# A helical minibinder against a DUF2470 domain

A phenylalanine sits on a helix of the target, a DUF2470 domain-containing protein from a Gammaproteobacteria bacterium, amid hydrophobic side chains, histidines and charged residues. A 75-residue minibinder lies across this site on two helices. All structures and binding outcomes here are predictions, and none is an experimental measurement.

Target sequence: MKKLSEDDKDGIIEHMNSDHPDAVLLYLRHYAKLPLSESGVIVDVEENEIKVKATIRNKNSGELKNAMVVIPLIRRVETIKEAEHVMVEMFLAAKKALEV

Starting binder: SEEEEEESSASSGEDAEIERFIEALYDLLSELWDLEWKASRSGSGGASREAVKALERMMEAVIKAIRALEEIIAQ

In silico complex, binder last:
């Protein structure tokens, strides 16, 4: 079974955090059901999930806290291009679902 | 198996060409997404919003094309 190399994972992480931080936030709000998320940074990518360090606002106190959040991918991926494809699909679906 | 090789050889050639097109569509999708992000950050009005929407429509179309081609080679 083909797997993402560590270089592949690093490239995906850098690309997403640098060029698509809006998508990371939408993944938190929609797929992780964390509507009070303010930002997120992907810290790991596996074939079936990503791990995000999320910054989440407490509704009552207004304080920000960090949490590690695991977000399952909608489909297992084995290459960089498949991973980007899945992440685009998840981004567009989240935008539609959140009406943004 | 000899059966797979005989039938798959001709079919495999077409599938390989379709897979090459899928690869090109992935590359296009990545570029469209990068442009969508750049447009969303640089915009300060309706024209920027319209450009973002157009790019997202293109991304949806490319995704649909990839899915359709993947179903063809999966048959």
């Amino acid at each position: 079974m083909k797997k993402l190399s560590e270089d592949d994972k690093d490239g995906i992480i850098e690309h997403m955090n640098s060029d698509h931080p809006d998508a990371v936030l939408l993944y938190l709000r929609h797929y992780a059901k964390l509507p009070l998320s303010e930002s997120g940074v992907i810290v790991d990518v596996e074939e079936n999930e990503i791990k995000v360090k999320a910054t989440i606002r407490n509704k009552n106190s207004g304080e920000l806290k960090n949490a590690m959040v695991v977000i399952p991918l909608i489909r297992r991926v084995e290459t960089i291009k498949e991973a980007e494809h899945v992440m685009v699909e998840m981004f567009l679906a989240a935008k539609k679902a959140l009406e943004v | 198996s000899e059966e797979e090789e005989e039938e798959s050889s001709a079919s495999s050639g077409e599938d390989a060409e379709i897979e090459r097109f899928i690869e090109a569509l992935y590359d296009l999708l990545s570029e469209l997404w990068d442009l969508e992000w750049k447009a969303s950050r640089s915009g300060s009005g309706g024209a920027s919003r319209e450009a973002v929407k157009a790019l997202e429509r293109m991304m949806e179309a490319v995704i649909k094309a990839i899915r359709a081609l993947e179903e063809i080679i999966a048959q």

Each variant is built on the running best, initially the starting binder, and compared with it.

## The hydrophobic patch and its borders

W33Q replaces the binder's Trp33, which lies on the first helix against the target's Met16, His20, Ala23, Met87, Val88 and Phe91. Computed binding goes down sharply, and the change is dropped. The binder can no longer be placed with confidence. A smaller, polar amide probably cannot cover this largely hydrophobic patch as a ring does.

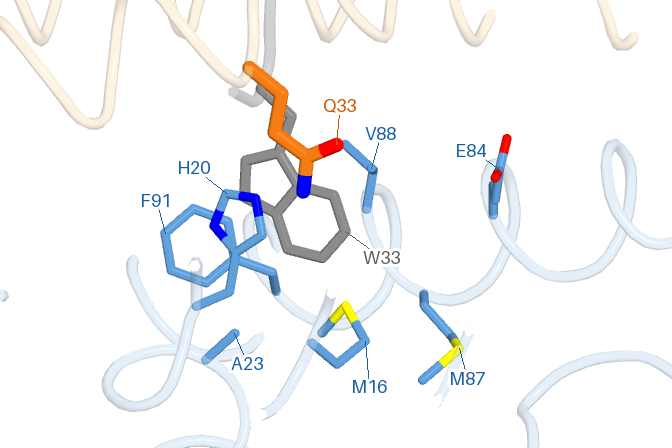
W33Q by the target's Met16, His20, Val88 and Phe91, with the old side chain gray, the new one orange and target residues blue. Here and below, any dashes link polar atoms that lie close in one sampled model; only those that persist from model to model count as bonds in the text.

Y26W and E56K come together. The binder's Tyr26, on the first helix, rests against the target's Lys81 and His85; its Glu56, on the second, touches Leu92 and forms a salt bridge with Lys95. The variant ranks far lower, and neither change is kept. No reliable pose emerges. Lysine facing Lys95 could be repulsive and tryptophan could be too bulky, but this pair cannot separate the two effects.

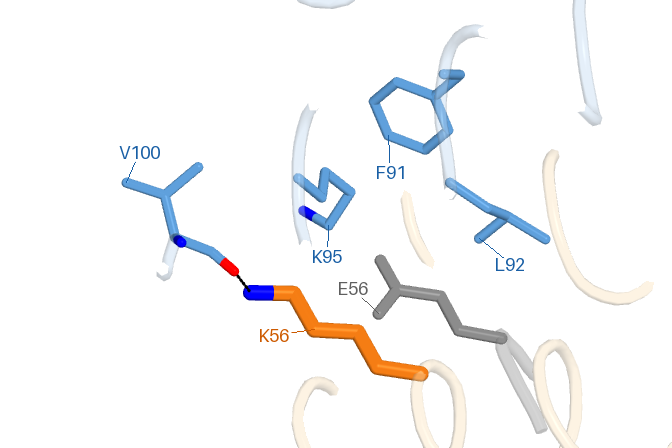
E56K near the target's Phe91, Leu92 and Lys95.

L29H alters the binder's Leu29, which nestles against the target's His85 and Val88 from the first helix. The modelled interface deteriorates severely, so leucine stays. The binding mode becomes uncertain, perhaps because a flat, polar imidazole fits poorly where an aliphatic side chain meets valine.

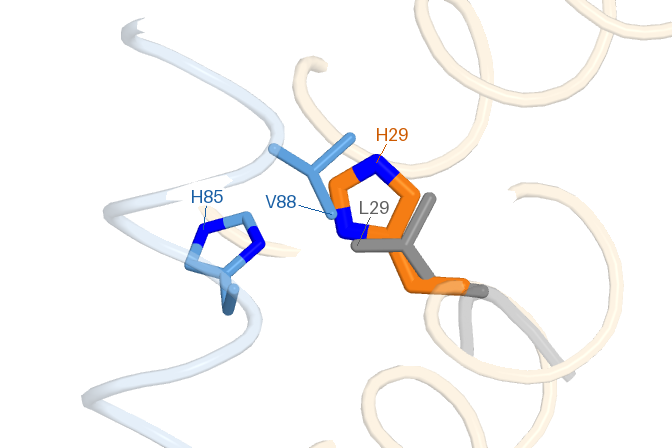
L29H beside the target's His85 and Val88.

## Polar contacts along both helices

S30R lengthens the binder's Ser30, a hydrogen-bond partner of the target's Glu84. The variant ranks about level and is not adopted. Arg30 makes a salt bridge with Glu84 and leans on the target's His15. These contacts may only repay the lost hydrogen bond and the cost of ordering a long side chain.

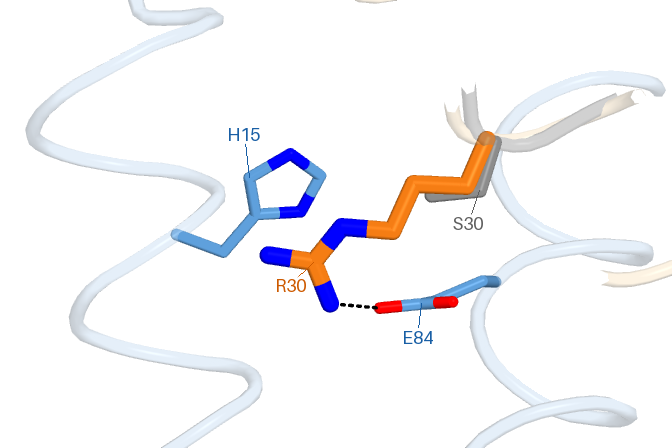
S30R with the target's His15 and Glu84.

E56Q removes the charge from the binder's Glu56, the neighbour of the target's Leu92 and salt-bridge partner of Lys95. The predicted effect is strongly negative, and glutamate is retained. Gln56 still touches both residues, but the salt bridge is gone. Since the two side chains are nearly the same shape, the charge seems to be what matters, which also fits the loss in the variant carrying E56K.

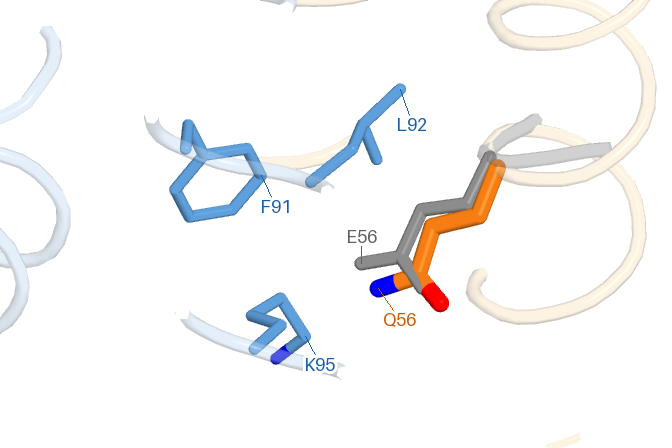
E56Q next to the target's Leu92 and Lys95.

R67E reverses the charge of the binder's Arg67, on the second helix, which pairs with the target's Glu89 but also lies near Arg75. Computed binding is essentially unchanged, and arginine stays. Glu67 loses the salt bridge and has a like charge nearby in Glu89. With both signs present on the target here, either residue may face a compromise.

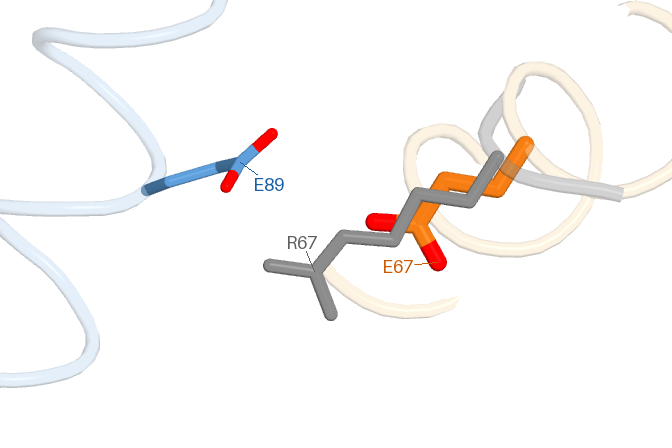
R67E near the target's Glu89.

## The first helix around Phe91

S30R and W33F are combined, replacing the binder's serine at the target's Glu84 and its tryptophan on the patch from Met16 to Phe91. The modelled interface improves, and this variant becomes the running best. Arg30 bridges to Glu84 and both touches and hydrogen-bonds to His15. Phe33 keeps Met16, His20, Val88 and Phe91 while giving up Ala23 and Met87. As S30R alone was neutral, the gain likely involves the smaller ring, by itself or by making room for arginine; W33F is not tested alone.

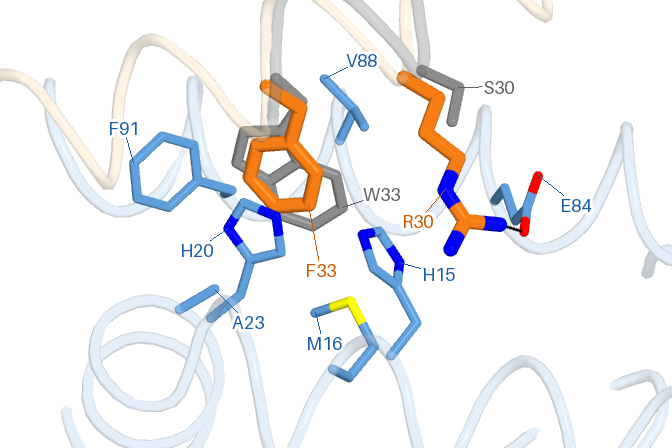
W33F and S30R among the target's His15, Met16, His20, Glu84, Val88 and Phe91.

E36A trims the binder's Glu36, which touches the target's Phe91 and pairs with Lys95, yet sits close to the negative Asp22. The predicted effect is neutral, and the change is set aside. Ala36 makes no lasting contact with the target. Relief from repulsion may roughly cancel the loss of the packing and the salt bridge.

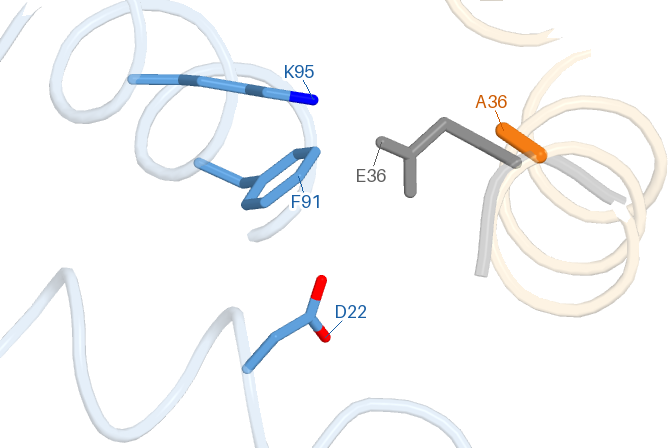
E36A with the target's Asp22, Phe91 and Lys95.

E36Q puts an amide in place of the same glutamate, amid the target's Asp22, Phe91 and Lys95. Computed binding goes up, and the change is carried forward. Gln36 gives up the salt bridge and escapes the like charge of Asp22, as alanine does, but still reaches Phe91. Together the two variants suggest that this position benefits from length without negative charge.

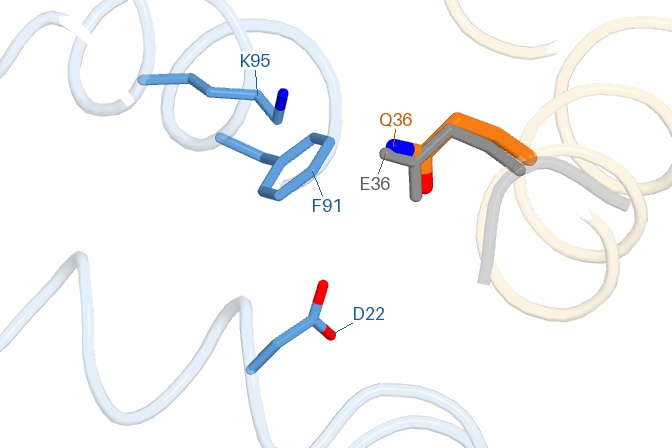
E36Q with the target's Asp22, Phe91 and Lys95.

F33Y adds a hydroxyl to the binder's Phe33, which contacts the target's Met16, His20, Val88 and Phe91. The variant is inferior by the score, so phenylalanine remains. Tyr33 loses Met16 and holds the other contacts. The hydroxyl may be awkward to bury, nudging the ring away from the methionine.

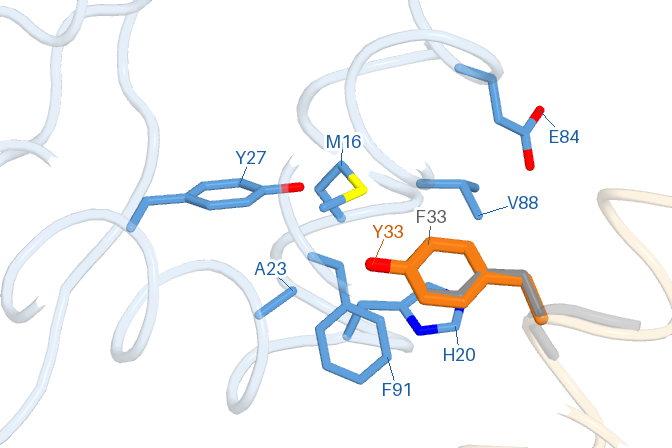
F33Y among the target's Met16, His20, Val88 and Phe91.

## The His85 side and the binder's outer positions

L35E introduces a charge at the binder's Leu35, a first-helix residue without steady target contact. The ranking hardly moves, and the change is not kept. Glu35 also stays clear of the target, which probably explains the indifference.

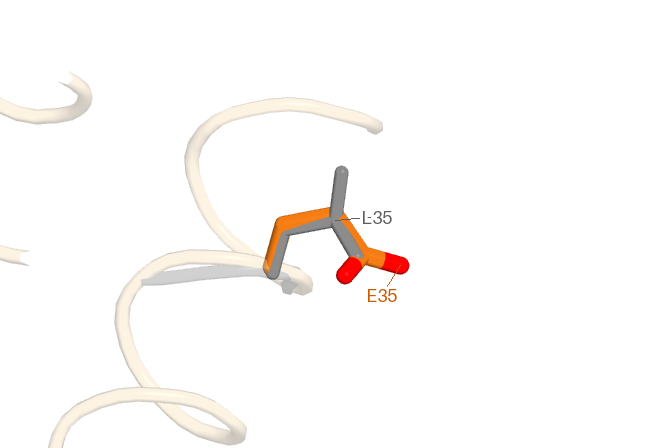
L35E, with no target residue close enough to draw.

E17R flips the charge of the binder's Glu17, early in the first helix and out of regular contact with the target. Computed binding holds about steady, leaving the running best in place. Arg17 finds no partner either, and its charge appears too remote to matter.

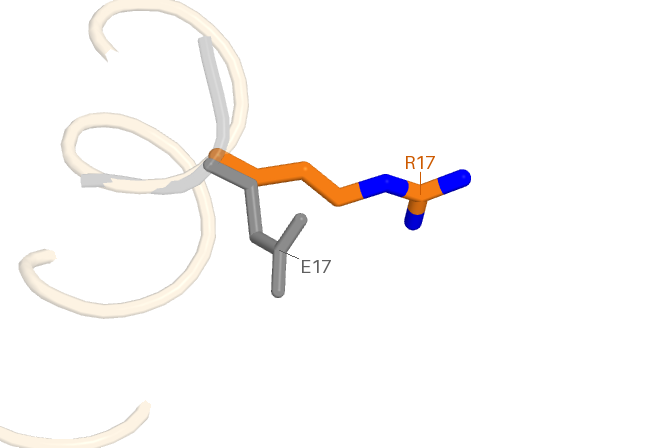
E17R, with no target residue near enough to show.

Y26R replaces the binder's Tyr26, the ring against the target's Lys81 and His85. This variant is superior by the score and becomes the running best. Arg26 keeps both contacts, adds the target's Glu82 and hydrogen-bonds to His85. Elsewhere, the binder's Arg30 settles against Glu84 while its Ile63 loses touch with His85. Arginine plausibly suits this polar edge because its long chain can pack while its tip donates hydrogen bonds.

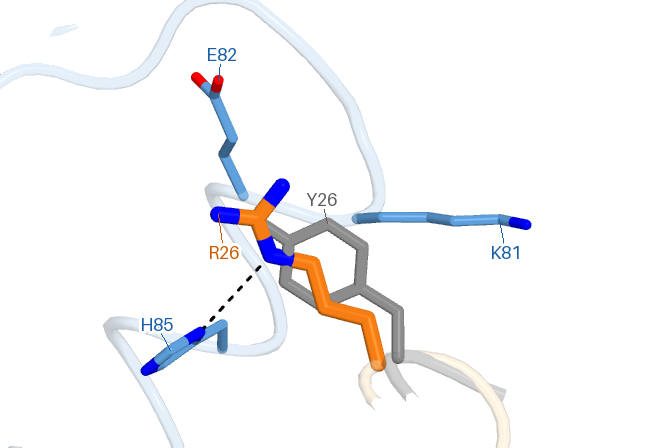
Y26R beside the target's Lys81, Glu82 and His85.

E50R reverses the binder's Glu50, on the second helix, which has no consistent contact with the target. The variant scores on a par with the running best and is left behind. Arg50 likewise engages nothing on the target, so it has little evident way to affect the interface.

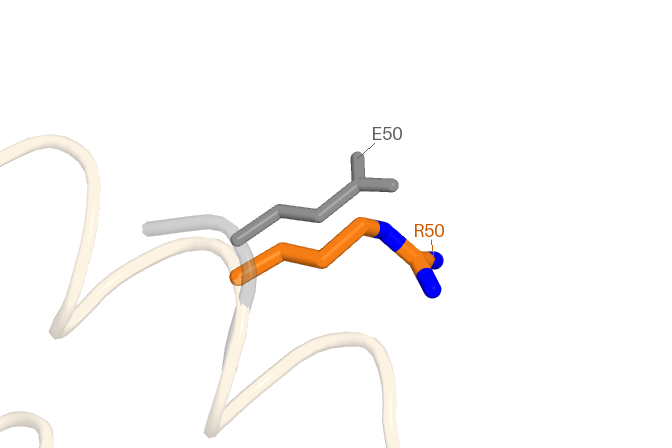
E50R, with no target residue in drawing range.

L29A shortens the binder's Leu29, which lies against the target's His85 and Val88. The modelled interface deteriorates, and leucine is kept. Ala29 only grazes His85, and the binder's Arg26 loses its packing against Lys81 and Glu82 along with its hydrogen bond to His85. Leucine seems both to fill space and to support its neighbour. Given the histidine result, this position appears to need bulk that is also nonpolar.

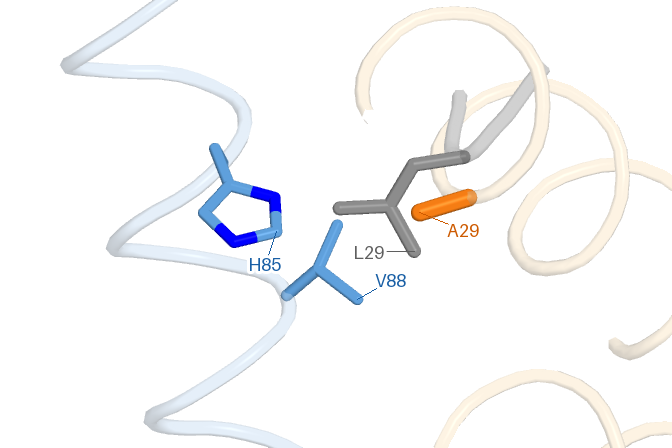
L29A beside the target's His85 and Val88.

R41K exchanges one positive side chain for another at the binder's Arg41, a first-helix residue with no persistent target contact. The predicted effect is negligible, and arginine stays. Lys41 makes no steady contact either, as might be expected of a conservative change outside the interface.

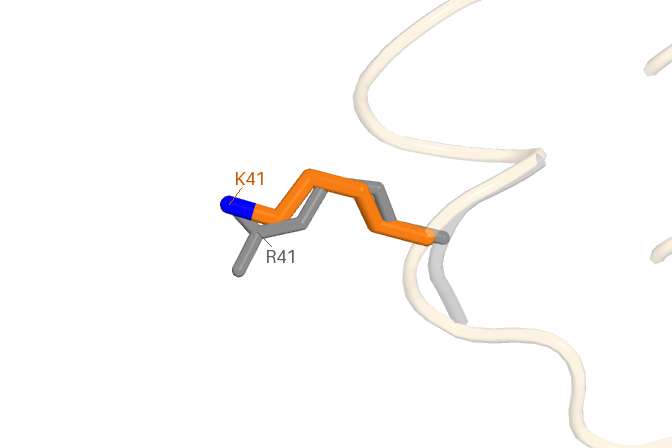
R41K, with no target residue close enough to appear.

## The assembled interface

The best design overall carries Y26R, S30R, W33F and E36Q. It ranks far higher than the starting binder, and its interface is predicted with confidence.

Final binder: SEEEEEESSASSGEDAEIERFIEALRDLLRELFDLQWKASRSGSGGASREAVKALERMMEAVIKAIRALEEIIAQ

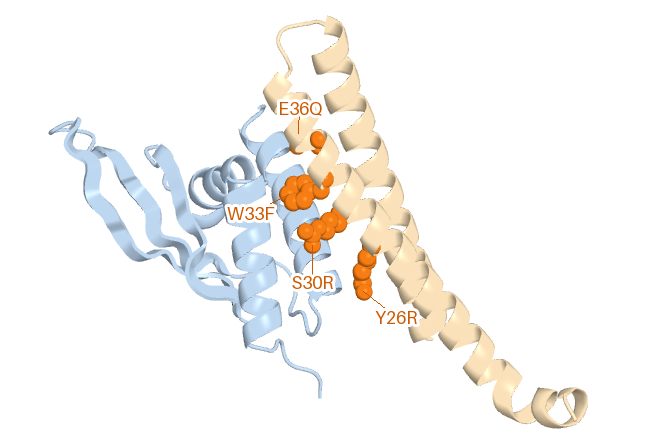
The whole final complex, with the target pale blue, the binder pale orange and the side chains that differ from the start as orange spheres.

The predictions favor a nonpolar center. Binder position 33 wants an aromatic ring against the target's Met16, His20, Val88 and Phe91, with phenylalanine preferred to tyrosine and glutamine strongly disfavored. Position 29 wants a full aliphatic side chain such as leucine against His85 and Val88, and neither histidine nor alanine.

Around that center, they favor a negative charge at binder position 56 for the target's Lys95, and a neutral side chain at 36 that reaches Phe91 without bringing an acid near Asp22. Arginine suits position 26 beside Glu82 and His85. Arginine at 30, pairing with Glu84, is part of a gain only alongside Phe33.

Other modelled contacts are never varied, so their weight is unknown. The binder's Glu23 and Asp27 pair with Lys81, and its Glu60 with Lys96. Its Asp34 hydrogen-bonds to His15 and His20, Trp37 covers Asp19, Pro21 and Asp22, and Met59, Ile63 and Ile66 line the target helix from His85 to Leu92.

Changes away from the target, and the charge reversal at 67, make little predicted difference. Above all, the predictions argue against polar groups in the center and against giving up the charge at position 56.